# Antibody mutations at an interface with bacterial polyribonucleotide nucleotidyltransferase

The target sequence, from bacterial polyribonucleotide nucleotidyltransferase, is: MIEIQDDGSVTISCVSNEGAQAAKAKIEAITAEVEVGKVYDGTVVRLLDFGAIVNIMPGRDGLLHVSQIANERVNNVADYVKEGQAVRVKVLETDERGKIRLSMKALLEQQNAG

The starting antibody Fv has these heavy and light chains: VH: QVQLQESGPGLVKPSETLSLTCTVSGGSISSGSHWWGWIRQPPGKGLEWIGSILVGGSTDYNPSLKSRVTISVDTSKNQFSLKMNSMTAADTAVYYCARKASLEDLGGGGSTAGAFGYWGQGTLVTVSS VL: QSALTQPPSVSGAPGQRVAISCTGSSASISKYDPVHWYQQLPRTAPKLLIYGDSNRPSGVPDRFSGSQSGTSASLVITGLQPEDEADYFCQSVDLREAAKVFGTGTKVTVL

Here is the predicted structure of the unmutated complex.
């Protein structure tokens, strides 16, 4: 597809601009630190019986515990998320080795509040 | 009620591969979305989770054992199995199969995450030359 | 080995109260990661005794209770009975390993 940028580039600037934006985002993701309280667009990598592993940045996975998936009791993780699914998650905690605790539920509570 | 029974050899030589089977009765292993697991207990010691499997989905292993463990399902026989390579004397244990607890089984509120509600009787596996 | 720490043994007379501690870290015991308890009678499989920190499955007597605070959990048995003589294990999930972990186990002896 041909994307048009503010700089007036035709196919090349839209394609090259899209390529440049993808490269820029990849570099920023590699160098960025995970921030507690921030919301990320993630991908479910693996299901567990107590939650799911979600990738939120290149090389950065977090644990989405089953208690954090929905406002209701989640009996089975597979009924709510699937491997490869895009999810929005909030970072609740990190540890000193970069392990990350995630929540979908925190975003639902934000929506309900307002 | 779902019942689980382990079967397999009680004696394995060092460096050989352990193969155990868990036969499920009183319910279908493929009905519902249940996680099925293996846990072991060395004689006189504590419990160690080996791994779990969701039928038609993911398999999850204890990172300390992952390199030598495979869990699989045979839905036609209503069974799931454990294969563990490179057995040593340290692997001598009672091996249990189990199913993850569900709220339907327990009749209450609260999180069942990671808990096992149904257990087999266990089978002793001795690793000896 | 990355196990939750429990005392090796506790004892009490019939009718007494005993408590079993289960100590972890912020990666293994927290308000987000419930602790479960299992009773293992001699020569039997473990049985789920307490789930989700403090909930009893149907058929478990109310003399068994569980609680969680900080990075620790506790199982309390009141009105100790001879049949309570068993091994007790706590269990949780270690966030760092993404793995299920059990406690080191506590033998309860009824005097």
């Amino acid at each position: 597809m041909i994307e048009i940028q503010d700089d007036g580039s035709v196919t090349i600037s839209c394609v090259s601009n899209e390529g440049a934006q993808a490269a820029k985002a990849k570099i920023e993701a590699i160098t960025a630190e995970v921030e507690v309280g921030k919301v990320y667009d993630g991908t479910v990598v693996r299901l567990l019986d107590f939650g799911a592993i979600v990738n939120i940045m290149p090389g950065r996975d977090g644990l989405l515990h089953v208690s954090q998936i929905a406002n209701e009791r989640v009996n089975n993780v597979a009924d709510y998320v699937k491997e490869g699914q895009a999810v929005r998650v909030k970072v609740l905690e990190t540890d000193e080795r970069g392990k990350i605790r995630l929540s979908m539920k925190a975003l639902l509570e934000q929506q309900n509040a307002g | 009620q779902v019942q689980l029974q382990e079967s397999g050899p009680g004696l394995v030589k060092p460096s050989e591969t352990l193969s155990l089977t868990c036969t499920v009765s009183g319910g279908s292993i493929s009905s519902g979305s249940h996680w099925w697991g293996w846990i072991r207990q060395p004689p006189g010691k504590g419990l160690e989770w080996i791994g779990s499997i969701l039928v038609g989905g993911s398999t999850d292993y204890n990172p300390s054992l992952k390199s030598r463990v495979t869990i699989s399902v045979d839905t036609s026989k209503n069974q799931f199995s454990l294969k563990m390579n490179s057995m040593t004397a340290a692997d001598t244990a009672v091996y249990y199969c189990a199913r993850k607890a569900s709220l339907e089984d327990l009749g209450g509120g609260g999180s069942t995450a990671g808990a096992f509600g149904y257990w087999g009787q266990g089978t002793l596996v001795t690793v000896s030359s | 080995q990355s196990a939750l720490t429990q005392p090796p043994s506790v004892s009490g007379a019939p009718g007494q109260r005993v408590a079993i501690s289960c100590t972890g870290s912020s990666a293994s015991i927290s308000k987000y990661d419930p602790v479960h308890w299992y009773q293992q009678l001699p020569r039997t499989a473990p049985k789920l005794l307490i789930y989700g920190d403090s909930n009893r499955p149907s058929g478990v007597p109310d003399r068994f209770s569980g609680s969680q605070s900080g990075t620790s959990a506790s199982l309390v048995i009141t009105g100790l009975q001879p049949e309570d003589e068993a091994d007790y294990f706590c269990q949780s999930v270690d966030l760092r390993e993404a793995a299920k972990v059990f406690g080191t186990g506590t033998k309860v002896t009824v005097l």

The site combines a strand and adjoining loop at Arg46–Phe50, a polar loop carrying Arg73, Asn75 and Asn76, and a charged stretch from Asp95 to Arg101, with His65 and Glu83 also within reach. Numbering runs sequentially along each chain rather than following an antibody scheme. Antibody residues are marked heavy or light, and unmarked residues are the target's. All structures and binding changes are computed predictions, not laboratory measurements.

## 1. Heavy A113L/G114W and light V93F

The modelled interaction gets much weaker than at the start. Heavy Ala113 and Gly114 in CDR-H3 and light Val93 in CDR-L3 all lie against or near Phe50. Enlarging them together may overcrowd that region, but with no reliable pose the cause cannot be traced. The starting design remains the current lead.

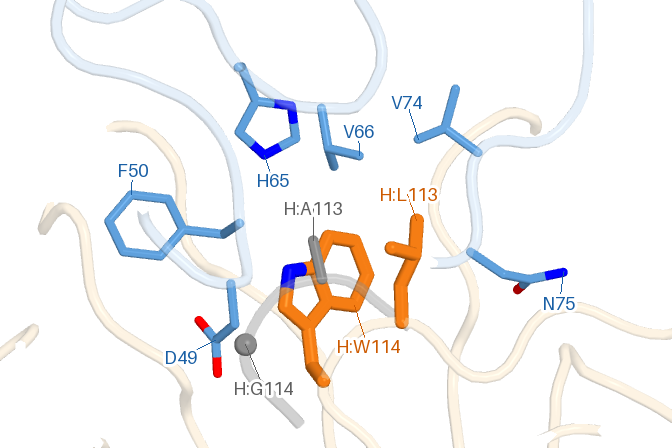
Heavy A113L/G114W near Asp49, Phe50 and Val66, with old side chains in gray, new ones in orange and target residues in blue. Throughout, dashed lines are the polar contacts of just the one model drawn; the discussion ignores those that don't recur across predictions.

## 2. Heavy G109D

This mutation is predicted to be helpful and is carried forward. In CDR-H3, heavy Gly109 only grazes Arg73, whereas the aspartate hydrogen-bonds to it through its own backbone. No salt bridge appears, so the benefit may come from a less flexible loop or general charge attraction. Heavy Ser33 meanwhile loses its hydrogen bond to Asn76.

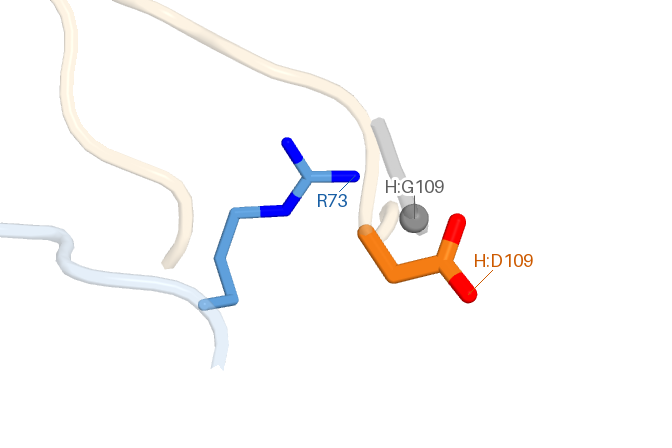
Heavy G109D beside Arg73.

## 3. Heavy W35F

The design is a better predicted binder and becomes the current lead. Both aromatic residues pack from CDR-H1 against Leu47, Leu48 and Asp49. With phenylalanine, heavy Leu54 also reaches Leu47 and heavy Ser33 regains its bond to Asn76, suggesting that the smaller ring lets neighbouring residues settle closer.

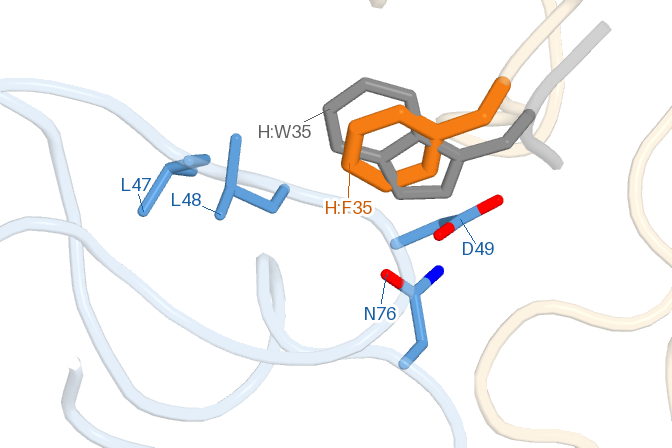
Heavy W35F against Leu47, Leu48 and Asp49.

## 4. Heavy G57A/T59A

These CDR-H2 mutations give a predicted gain, and both are kept. Heavy positions 57 and 59 just brush Glu83 and Arg46, respectively, before and after. The contacts therefore explain neither the gain nor which alanine matters.

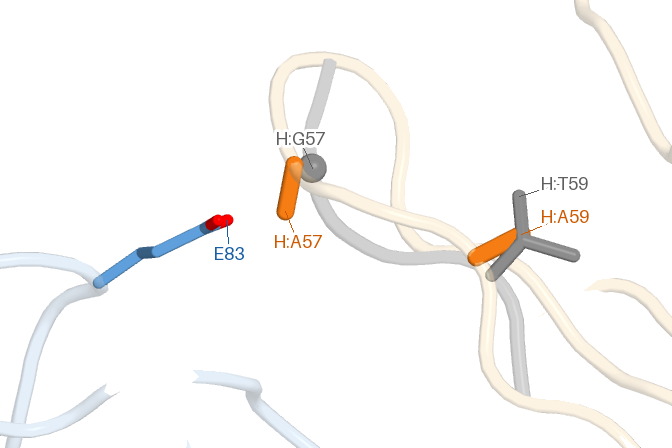
Heavy G57A/T59A, with Glu83 nearby.

## 5. Light K31R

The substitution is predicted to be harmless but brings no gain, so the current lead stands. It preserves the positive charge at a CDR-L1 position where neither side chain contacts the target consistently.

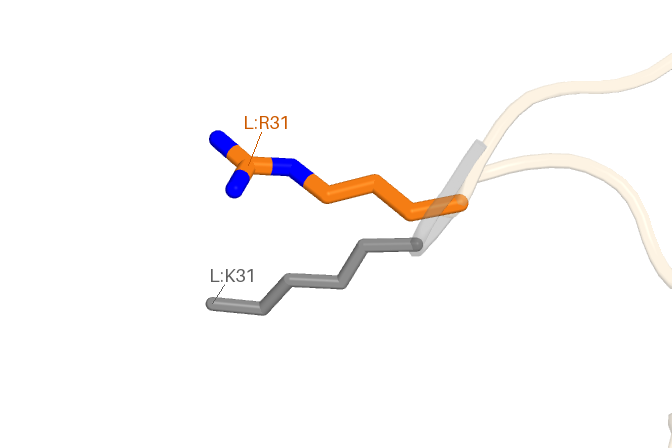
Light K31R, with no target residue close enough to be drawn.

## 6. Heavy D60S and light S30D/D33Y

The modelled interaction gets stronger, and all three mutations enter the current lead. In CDR-H2, heavy Ser60 gives up the aspartate's salt bridge with Arg46 but hydrogen-bonds to the Leu47 backbone, still packing against Arg46 and Leu48. A short hydroxyl side chain may suit this strand edge better than a carboxylate.

In CDR-L1, light Tyr33 packs against His65, replacing an aspartate that by now has no stable contact, while light position 30 stays unengaged. Heavy Gly114 also gains a backbone-to-backbone hydrogen bond with Asp49. No single mutation can be credited.

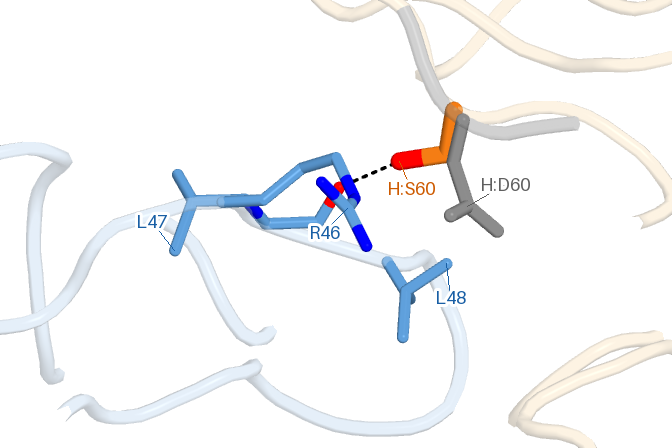
Heavy D60S beside Arg46, Leu47 and Leu48.

## 7. Heavy A57F and light E97N/A98G

The result is a large predicted loss, and the design is discarded. In the current lead, heavy Ala57 now rests against Glu83, light Glu97 in CDR-L3 forms a salt bridge with Arg97, and light Ala98 skims Leu48, Phe50 and Ile53. Crowding near Glu83, the lost charge or a looser loop could each contribute, but the variant has no dependable pose to examine.

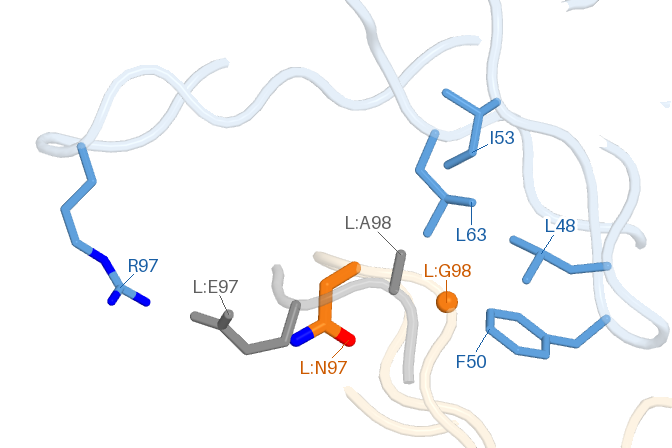
Light E97N/A98G laid onto the earlier design's pose, near Leu48, Phe50, Ile53 and Arg97.

## 8. Light V93I

Predicted binding is essentially unchanged, and valine stays. Both branched hydrophobic side chains pack against Phe50, so there appears to be room for an extra carbon but no reward for it.

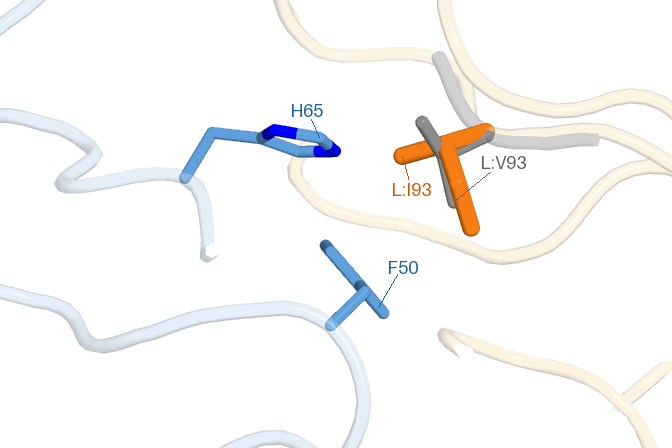
Light V93I near Phe50 and His65.

## 9. Heavy K100T

This mutation is predicted to be harmful and is dropped. From CDR-H3, heavy Lys100 packs against Asp49 and hydrogen-bonds to the Asn75 backbone. Threonine keeps the packing but loses the bond, probably because it is too short. The salt bridges from light Arg96 to Asp95 and Glu96, and from light Glu97 to Arg97, also vanish, hinting at a wider shift.

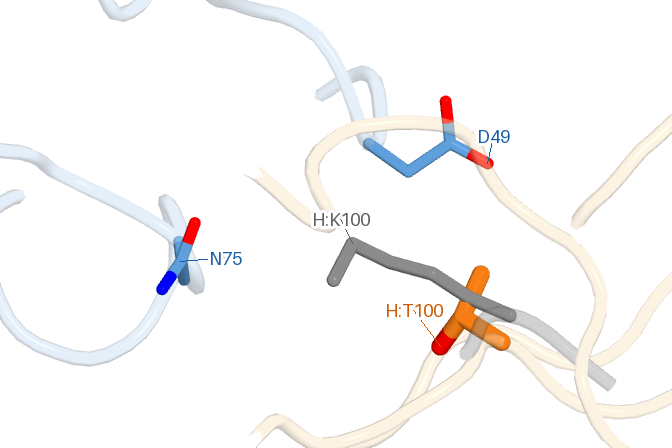
Heavy K100T near Asp49 and Asn75.

## 10. Heavy S111G

The change is predicted to be neutral, leaving the current lead in place. Either residue makes only glancing contact from CDR-H3 with Arg73 and Asn75, so the hydroxyl seems dispensable.

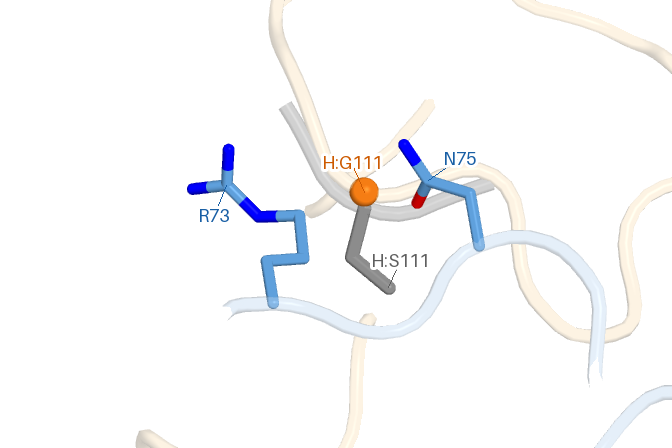
Heavy S111G near Arg73 and Asn75.

## 11. Heavy A57G/G110Y/G114A

This design is a much poorer predicted binder and is set aside. Heavy Tyr110 adds packing against Val66, Ser67 and Val74, and heavy Ala114 packs against Phe50. However, the backbone bond from heavy position 114 to Asp49 is lost, heavy Gly57 scarcely reaches Glu83, and heavy Ser60 releases Arg46 and Leu47. Added bulk in CDR-H3 may displace the antibody from the strand, although the three effects cannot be separated.

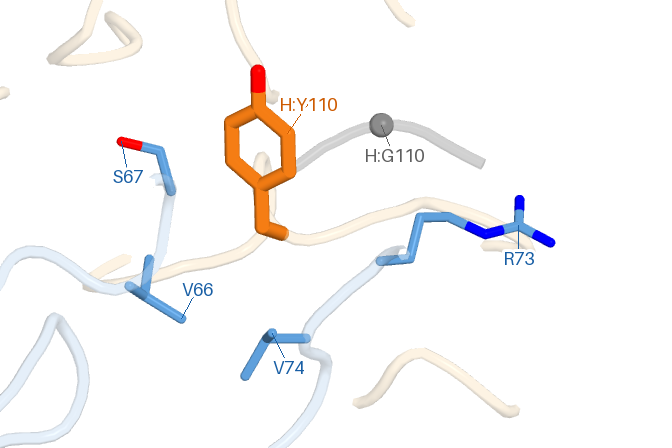
Heavy G110Y near Val66, Ser67, Arg73 and Val74, with the old binder laid onto the new pose.

## 12. Heavy F35Y and light A99L

The pair is predicted to be very harmful, and neither mutation is kept. Heavy Tyr35 hydrogen-bonds to the Leu48 backbone but loses the phenylalanine's packing against Leu47, while heavy Ser60 loses contact with Leu48. In CDR-L3, light position 99 hardly meets Phe50 with either side chain. The hydroxyl may disturb a snug hydrophobic fit, but light Leu99 could also be responsible.

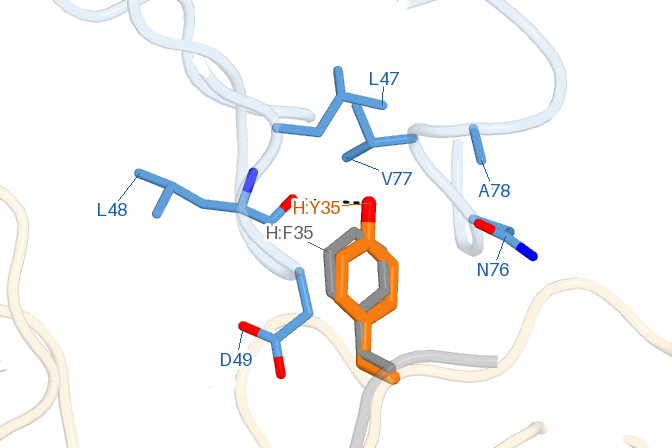
Heavy F35Y beside Leu47, Leu48 and Asp49.

## 13. Heavy T112H

This single CDR-H3 mutation produces a large predicted loss, so threonine is retained. Heavy Thr112 hydrogen-bonds to Asn75 through both backbone and side chain. Histidine packs against Asn75 and keeps only the side-chain bond. Heavy Gly114 also loses its bond to Asp49, and heavy Ser60 its packing against Arg46 and Leu48, suggesting that the larger ring changes how the antibody sits.

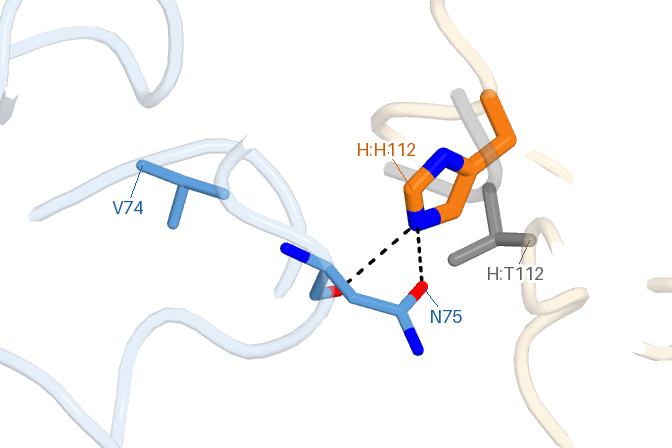
Heavy T112H beside Val74 and Asn75.

## 14. Heavy F35G/A57L/L103M

The modelled interaction becomes far weaker, and the current lead is unchanged. Glycine removes the ring covering Leu47–Asp49, leucine adds bulk beside Glu83, and methionine replaces a CDR-H3 residue only marginally touching Asn75. The missing ring is a plausible cause, but the pose is too uncertain to assign blame.

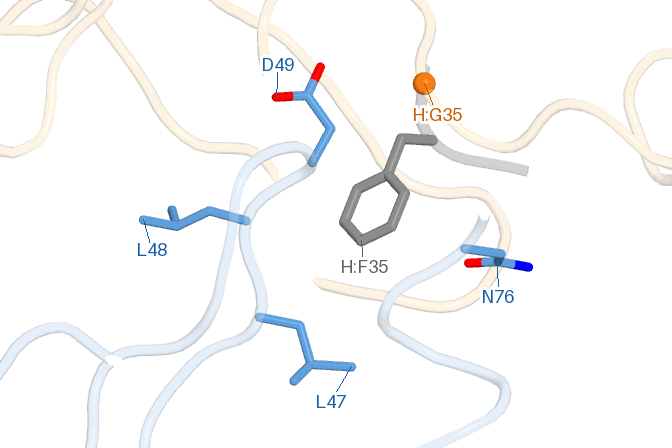
Heavy F35G near Leu47, Leu48 and Asp49.

## 15. Light Y33N

Predicted binding stays about level, and the mutation is not adopted. Asparagine gives up most of the tyrosine's contact with His65, and heavy Gly114 loses its bond to Asp49. New packing of heavy Trp49 against Leu48 and light Ala98 against Leu63 may compensate. The tyrosine thus appears inessential to the gain in design 6.

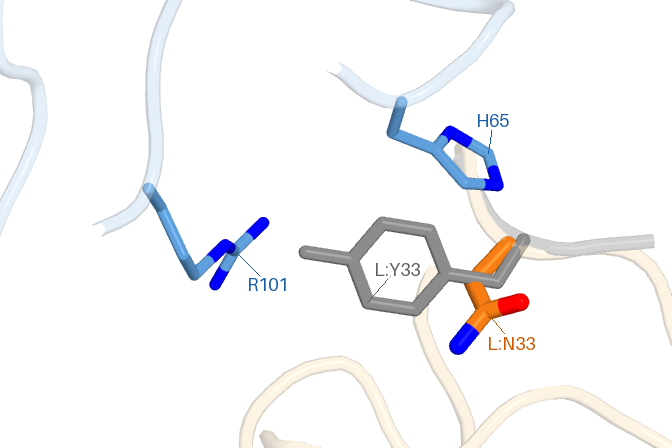
Light Y33N near His65 and Arg101.

## What the predictions favor

Design 6 is the best overall and a far better predicted binder than the start, with a confidently modelled interface. It carries heavy W35F/G57A/T59A/D60S/G109D and light S30D/D33Y.

Its sequence is: VH: QVQLQESGPGLVKPSETLSLTCTVSGGSISSGSHFWGWIRQPPGKGLEWIGSILVGASASYNPSLKSRVTISVDTSKNQFSLKMNSMTAADTAVYYCARKASLEDLGGDGSTAGAFGYWGQGTLVTVSS VL: QSALTQPPSVSGAPGQRVAISCTGSSASIDKYYPVHWYQQLPRTAPKLLIYGDSNRPSGVPDRFSGSQSGTSASLVITGLQPEDEADYFCQSVDLREAAKVFGTGTKVTVL

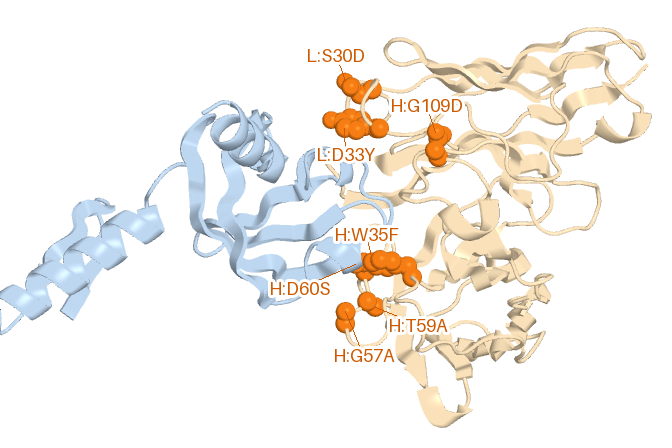
The final complex, with the target in pale blue, the binder in pale orange and side chains that differ from the start as orange spheres.

Along Arg46–Asp49, the predictions favor phenylalanine over tryptophan at heavy position 35. Small residues at heavy positions 57, 59 and 60 also appear suitable, although they were tested only in combinations. The Arg73–Asn75 loop is best met by well-placed hydrogen bonds, from the long heavy Lys100, the compact heavy Thr112 and the backbone of heavy Asp109.

Phe50 accepts valine or isoleucine at light position 93. The final model also pairs light Arg96 with Asp95 and Glu96, light Glu97 with Arg97, and light Lys100 with Asp49, though none of these charges was tested alone. Light positions 31 and 33 and heavy position 111 tolerate the substitutions tried.

The changes to avoid are shortening heavy Lys100 and adding bulk at heavy positions 112–114 or 57, with only position 112 of the latter group tested in isolation. Extra packing is not enough in these models when it displaces existing contacts with Arg46–Asp49 and Asn75.